The site on the septum site-determining protein MinC posed a mixed chemical problem. Its strands presented aliphatic and aromatic side chains interspersed with charged ones, and its loops added more charges and exposed backbone. A nanobody binding here had to cover the greasy surfaces without leaving polar groups stripped of water and unpaired. Every structure and binding effect described here came from computation, and none was measured.

Target sequence: AASGGLMLKAPLRSGKAIVHPDGDVIVLGSVASGSEIIAAGSIHVYGTLRGRASAGALGNRGARIFCRKNEAELLAVDGWYVTAEEMEGVSRGKPVQAFLDGDALRVSTLS

Starting nanobody: QVQLVESGGGLVQPGRSLRLSCAASGYISDIYLAAWYRQAPGKQRELVASIITNGFTLYADSVKGRFTISRDNGKNTVYLQMNSLKPEDTAVYYCNVRRYDYWGQGTQVTVSS

Modelled complex:
Amino acid sequence: AASGGLMLKAPLRSGKAIVHPDGDVIVLGSVASGSEIIAAGSIHVYGTLRGRASAGALGNRGARIFCRKNEAELLAVDGWYVTAEEMEGVSRGKPVQAFLDGDALRVSTLS
Amino acid sequence: QVQLVESGGGLVQPGRSLRLSCAASGYISDIYLAAWYRQAPGKQRELVASIITNGFTLYADSVKGRFTISRDNGKNTVYLQMNSLKPEDTAVYYCNVRRYDYWGQGTQVTVSS
């Protein structure tokens, strides 16, 4: 199979998990609550992200998570994470990126 | 402050196995991701395996199929089972946990004839 990112051309439904150890994951759709994406690279969700996303899970501190609407239960890059409670009122419901800034996970709005 | 303590390193011949353990010297709450890193002389520290709270694991290509990371949820302990060891696995092995970025002091693994 060709190397590179994994592209899902449908929503990731509740109870499903994607573990991609070889690169990026791209979801052309939403990610349901109770689901999880774990990638060695970056994660791109072209929809609402309601589940959990963990990018850079094999030490890629430069990985990022992008989504069109942040309803995530947890966002992580290289194991540094923020929870829904910690994101309340700032980045919830907005298009965002999540990335490491030093040893802190930042979640900022994509204008 | 909590310190992690690695154990189980040693000198072994190629093809042999070792099991590393990583235990906390104090209380660690809620670990999302735990990882084993290694650093060979003159090299940068590299991640070799990680395990996430829900049990999913990821491995560097250089160790895939030979190493297994695991954790004991009740003991807050992380393990690395290293099979079919090769001389290029020689390094100081460190465990690390997020979210609080705790590190151990390391345990030496030497694979030599």

Residues are numbered sequentially along each chain, not by an antibody scheme. Each step made replacements in the parent, the best design up to that point.

## Step 1: S50V, Y59F and R98N

Together, S50V and Y59F in CDR2 and R98N in CDR3 were predicted to diminish binding sharply. No reliable pose emerged. In the parent, S50 hydrogen-bonded to the backbone of target A57, Y59 grazed target L58, and R98 formed a salt bridge with target D78, bonded to its backbone and lay against G79 and W80. Valine lacks the hydroxyl and asparagine the charge, so either loss could have mattered.

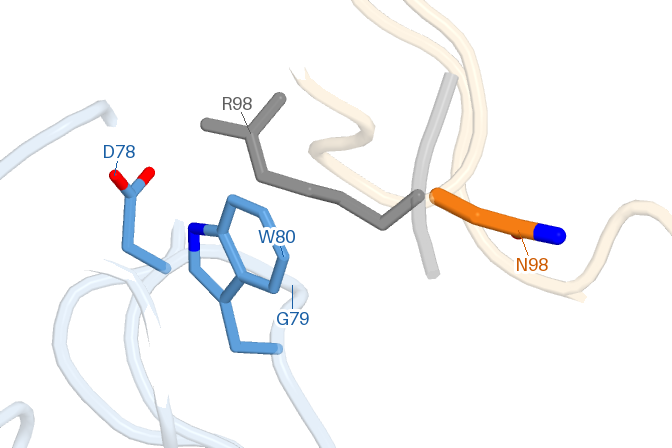
R98N laid onto the earlier pose, with the old side chain gray, the new one orange, and target D78, G79 and W80 blue. Dashes in these pictures mark polar contacts in a single prediction; the text follows the consensus of the predictions, so the two can differ.

## Step 2: Y59D, R98Y and D101N

With Y59D, R98Y and D101N, computed binding went far down. The complex could not be modelled with confidence. D101, in CDR3, had rested on target W80 near the like-charged D103, so a neutral amide might have eased repulsion. Any such benefit was hidden in a variant that also traded the arginine for a ring unable to form a salt bridge.

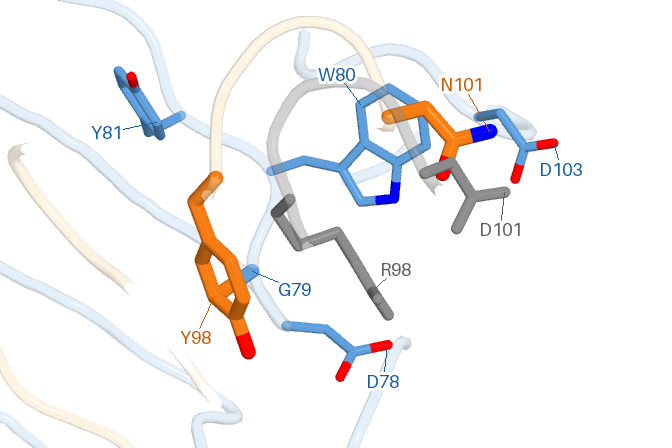
R98Y and D101N with target D78, G79, W80, Y81 and D103.

## Step 3: Y32A and R98L

The pair Y32A and R98L scored far below the parent. Its placement was uncertain. Y32, in CDR1, had covered target S54, L74, A76 and Y81 while hydrogen-bonding to E36. Alanine removed that ring and leucine removed the charge facing target D78, and their effects could not be separated.

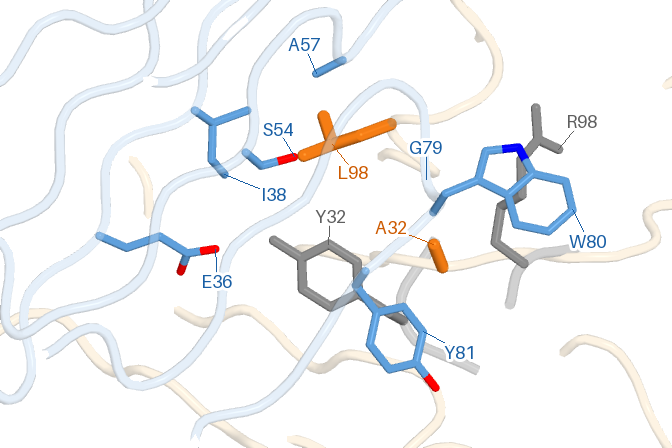
Y32A and R98L among target E36, S54, G79, W80 and Y81.

## Step 4: L58T

L58T alone was predicted to bind much more weakly. The binder's CDR2 leucine had nestled against target P21, A57 and L58, and the variant found no dependable pose. Threonine is shorter, polar and branched next to the backbone, which may have suited this nonpolar patch poorly.

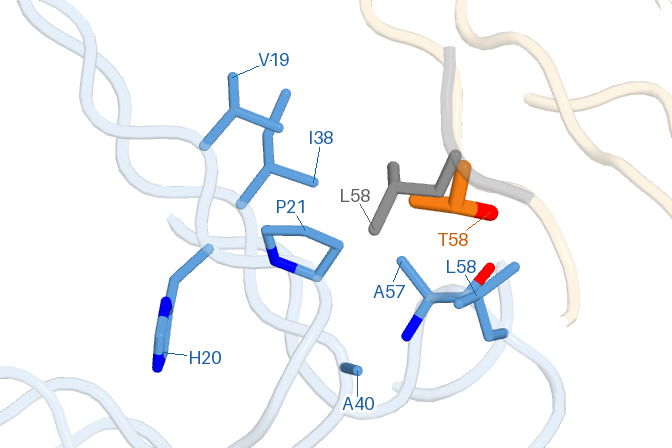
L58T laid onto the earlier pose, near target P21, A57 and L58.

## Step 5: D30E, F56M and R99K

Predicted binding was reduced by D30E, F56M and R99K. In the parent, D30 of CDR1 brushed target Y81, F56 of CDR2 covered target A17, V19 and I38, and R99 of CDR3 leaned on target Y81 while pairing with E86. Each replacement kept its charge or hydrophobicity but changed shape. Without a trustworthy pose, the loss could not be traced to any one.

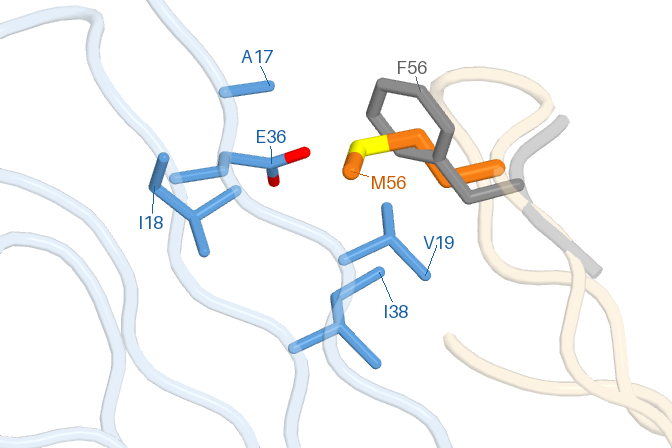
F56M beside target A17, V19, E36 and I38.

## Step 6: Y32F

Y32F left predicted binding essentially unchanged. The phenyl ring still lay on target L74, A76 and Y81 and now reached G79, but the hydrogen bond to E36 and the contact with S54 were gone. The ring therefore seemed to matter more than its hydroxyl. The parent kept its tyrosine.

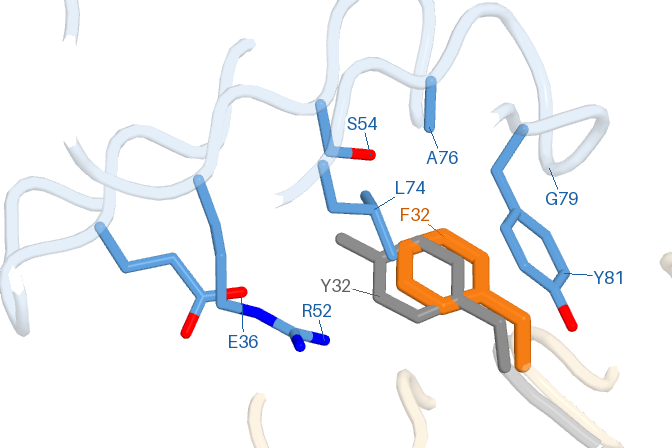
Y32F with target E36, S54, L74, A76, G79 and Y81.

## Step 7: Y59D and R99M

Combining Y59D with R99M sent computed binding steeply down. No convincing complex was obtained. Methionine could in principle lie on target Y81 as R99 had, but could not form its salt bridge with E86. Aspartate also introduced a charge near target L58, so the lost salt bridge was only one possible cause.

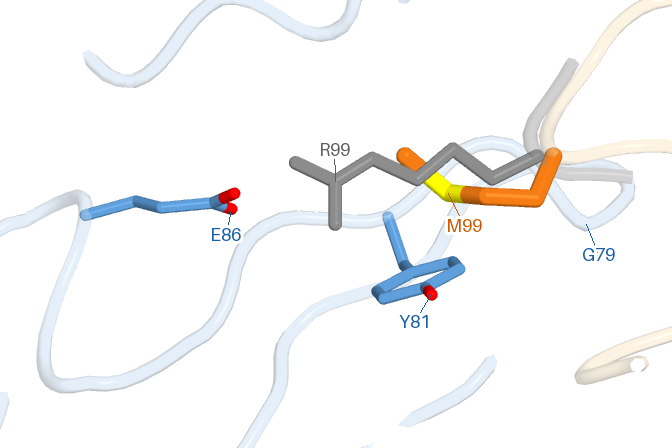
R99M laid onto the earlier pose, by target G79, Y81 and E86.

## Step 8: L58G and Y59W

The variant carrying L58G and Y59W scored about level with the parent. Glycine gave up the leucine's packing and, like the new tryptophan, only skimmed target L58. Binder I52 also lost contact with target I38. The contacts did not explain why this was tolerated, and they argued against lost bulk as the whole story for L58T. Neither replacement was kept.

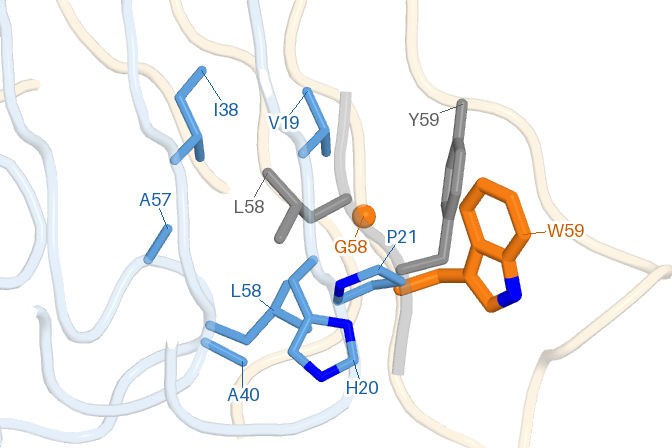
L58G and Y59W near target P21, I38, A57 and L58.

## Step 9: L33I and R98M

L33I with R98M was predicted to diminish binding greatly. The pose was unresolved. L33, in CDR1, had sat against target G79, and isoleucine moved its branch point toward the backbone. Methionine offered much of arginine's reach but no charge for target D78, although the pairing left its share of the loss uncertain.

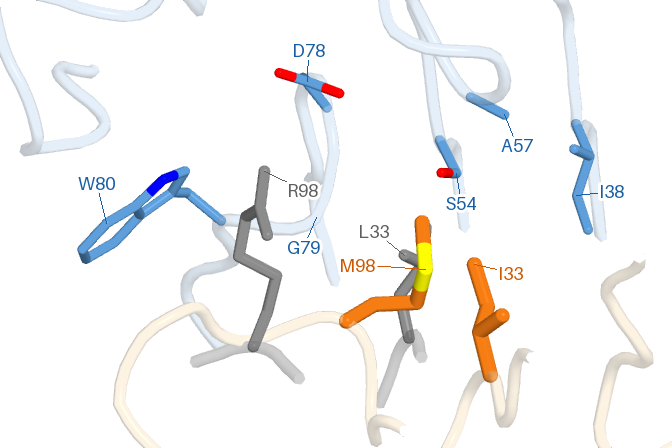
R98M and L33I near target A57, D78, G79 and W80.

## Step 10: R98I

On its own, R98I scored far below the parent. It gave no credible pose. Isoleucine could supply a hydrocarbon surface for target G79 and W80, but neither a salt bridge nor a side-chain hydrogen bond to D78. Hydrophobicity alone was apparently no substitute for arginine.

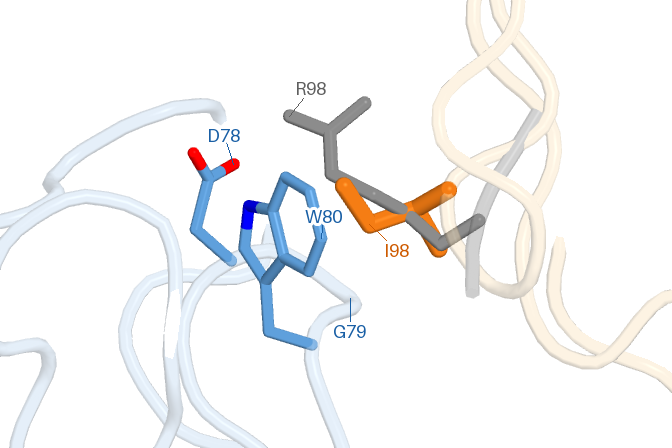
R98I laid onto the earlier pose, beside target D78, G79 and W80.

## Step 11: R98N

Predicted binding was also greatly reduced by R98N alone. Again the binder could not be placed reliably. Asparagine can donate hydrogen bonds, but it is neutral and probably too short to span target D78, G79 and W80. This replacement was enough to produce a loss like that in step 1, leaving the effects of S50V and Y59F unknown.

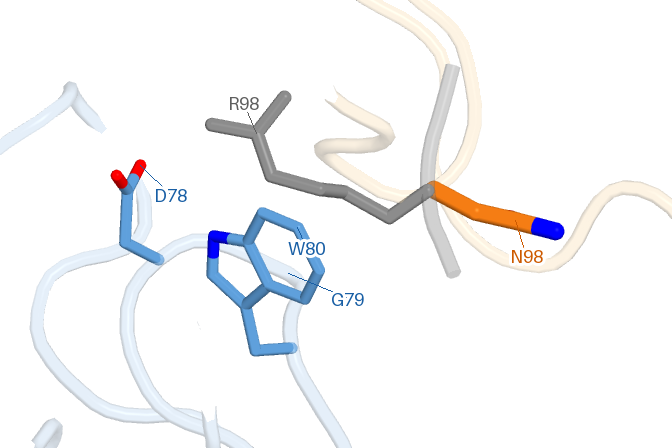
R98N laid onto the earlier pose, facing target D78, G79 and W80.

## Step 12: L33Q

L33Q was predicted to boost binding. Glutamine kept the leucine's contact with target G79 and added a hydrogen bond to its backbone, while binder F56 gained contact with target E36. Glycine leaves its main chain accessible, so an amide able to pair with it plausibly suited the spot better than hydrocarbon. This variant became the parent.

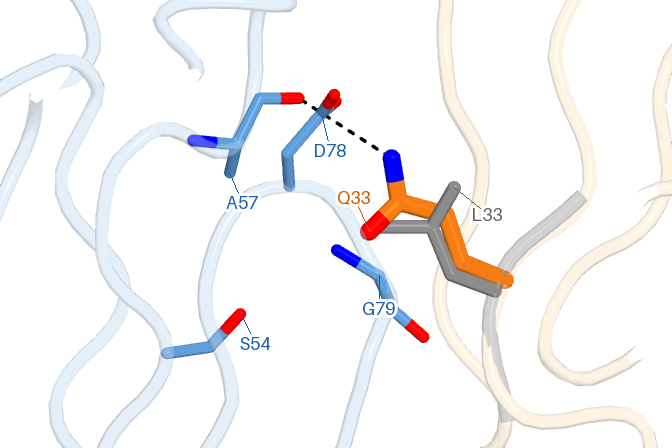
L33Q with target S54, A57, D78 and G79.

## Step 13: D30N and L58F

Computed binding went down with D30N and L58F. In the new parent, the backbone of D30 hydrogen-bonded to target Y81, whereas N30 hardly reached it. F58 touched the same target residues as the leucine had (V19, P21, I38, A57 and L58), but binder F56 lost A17 and E36. The larger ring may have displaced its neighbour, though either replacement could have been responsible.

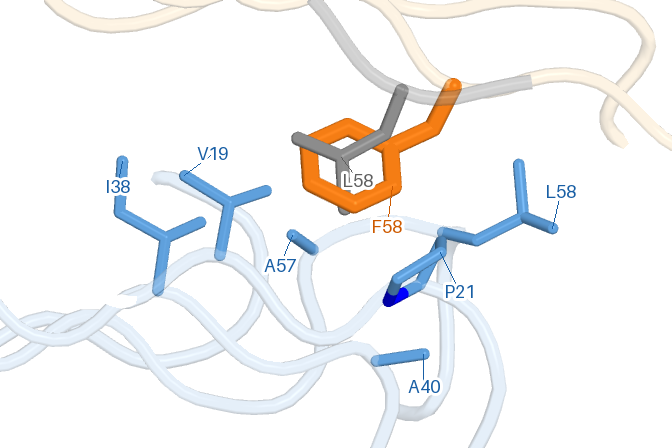
L58F against target V19, P21, I38, A57 and L58.

## Step 14: F56I, R99W and D101Y

A variant with F56I, R99W and D101Y was predicted to bind far more weakly. The pose shifted. W99 left target Y81 and E86 for E36, I38, R52, S54 and L74, while Y101 moved from W80 to Y81 and T83, and binder Y100 met G79 and Y81. Binder Y32 lost target L74, A76 and Y81, and I56 retained only V19. The new CDR3 aromatics seemed to compete for the surface that Y32 had occupied.

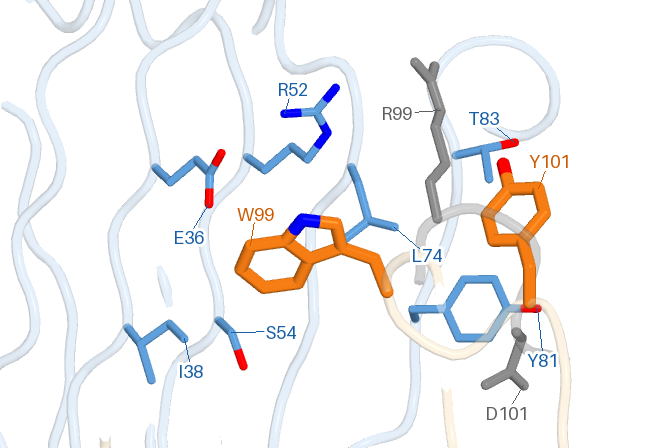
R99W and D101Y, with the old binder laid onto the new pose, near target E36, R52, L74, Y81 and T83.

## Step 15: Y32L and Y59F

Y32L and Y59F together scored far below the parent. No pose was well supported. Y59 had been marginal, whereas Y32 spread across target S54, L74, A76, G79 and Y81. Since phenylalanine had been tolerated at 32, losing the flat ring was the likelier cause, though Y32L was not tested alone.

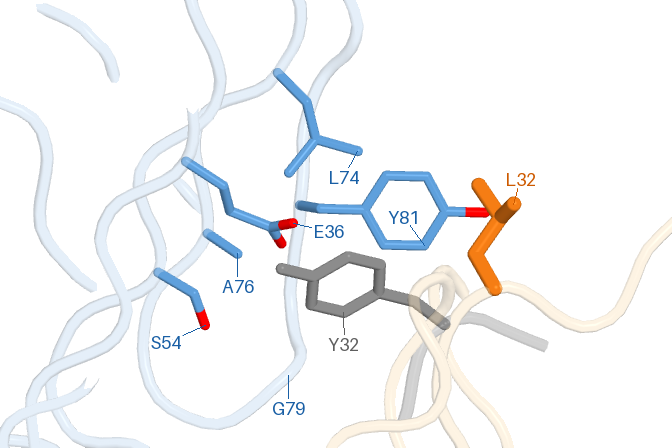
Y32L among target S54, L74, A76, G79 and Y81.

## Step 16: R98Q

R98Q drove computed binding far down. The model settled on no dependable arrangement. Glutamine is longer than asparagine and removed the like-charge approach to target R61, yet it fared no better. As with the other substitutes, the missing positive charge and reach toward target D78 offered the simplest explanation.

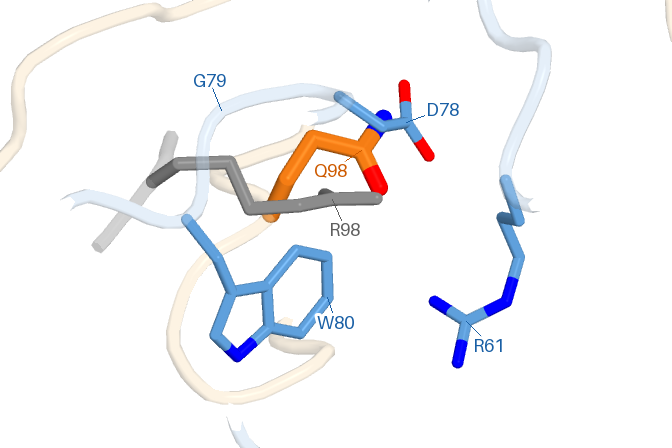
R98Q with target R61, D78, G79 and W80.

## Step 17: I52F, N54S and R99N

Predicted binding was improved by I52F and N54S in CDR2 together with R99N. F52 still packed on target I38, and binder S54 preserved the hydrogen bond to target E36. N99 gave up the salt bridge with target E86 but lay against W80 and Y81 and bonded to the Y81 backbone.

Elsewhere, binder Y32 regained its bond to target E36, while Q33 lost its packing on G79, S50 its bond to A57, and F56 its contact with E36. The new backbone bond may have helped, but no replacement could be credited individually. All three were carried forward.

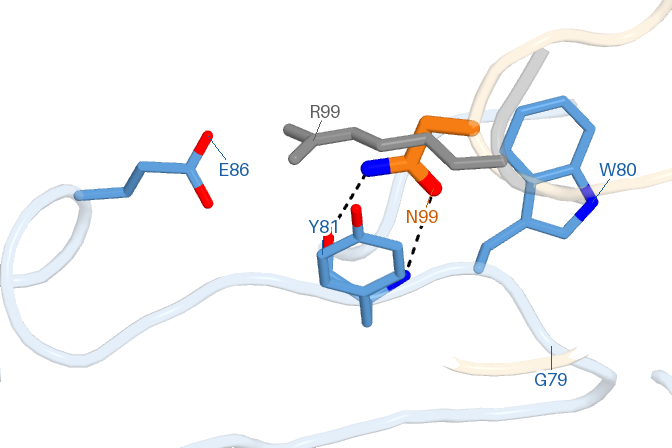
R99N beside target G79, W80, Y81 and E86.

## Step 18: A34V and F56I

With A34V and F56I, the nanobody was predicted to bind more tightly. Position 34, in CDR1, made no persistent target contact as either residue. I56 held target V19 and I38 but not A17, binder L58 lost target P21, and R98 lost its bond to the D78 backbone while keeping the salt bridge. These contacts did not account for the gain. Both replacements were kept, and the result showed that isoleucine at 56 could be accommodated despite step 14.

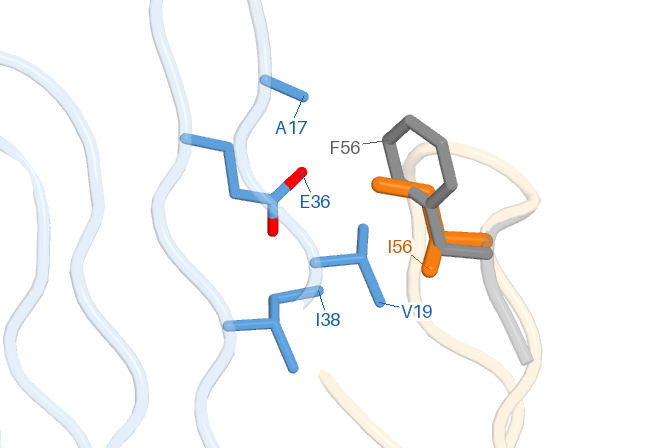
F56I with target A17, V19, E36 and I38.

## What the target asked of a binder

The best design was that of step 18, carrying L33Q, A34V, I52F, N54S, F56I and R99N. It scored far above the starting nanobody, and its interface was modelled with confidence.

Final nanobody: QVQLVESGGGLVQPGRSLRLSCAASGYISDIYQVAWYRQAPGKQRELVASIFTSGITLYADSVKGRFTISRDNGKNTVYLQMNSLKPEDTAVYYCNVRNYDYWGQGTQVTVSS

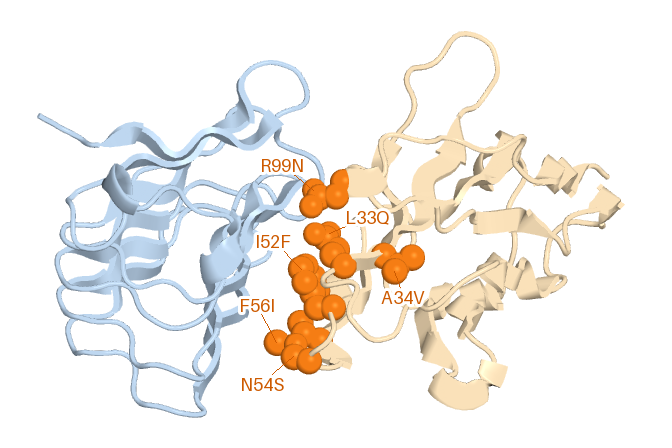
The final complex, with the target pale blue, the binder pale orange, and side chains that differ from the start as orange spheres.

The predictions most clearly favored arginine at binder position 98, paired with target D78 and lying across G79 and W80. They also favored an aromatic ring at 32 over target L74, A76 and Y81, with the hydroxyl optional. Hydrophobic residues at binder 52, 56 and 58 covered target V19, I38, A57 and L58, assisted by framework L47.

Neutral polar side chains suited the remaining spots, with serine at binder 54 bonding to target E36 and asparagine at 99 to the Y81 backbone, both introduced only in combination. Glutamine at 33 was the only replacement to improve predicted binding alone, although its bond to target G79 was not evident in the final model.

The predictions argued against neutral residues at 98 and threonine at 58, and less conclusively against nonaromatic residues at 32 or bulky rings at both 99 and 101. Overall, they favored keeping the arginine and the ring in place, covering the aliphatic patch, and offering hydrogen bonds to the target's exposed backbone.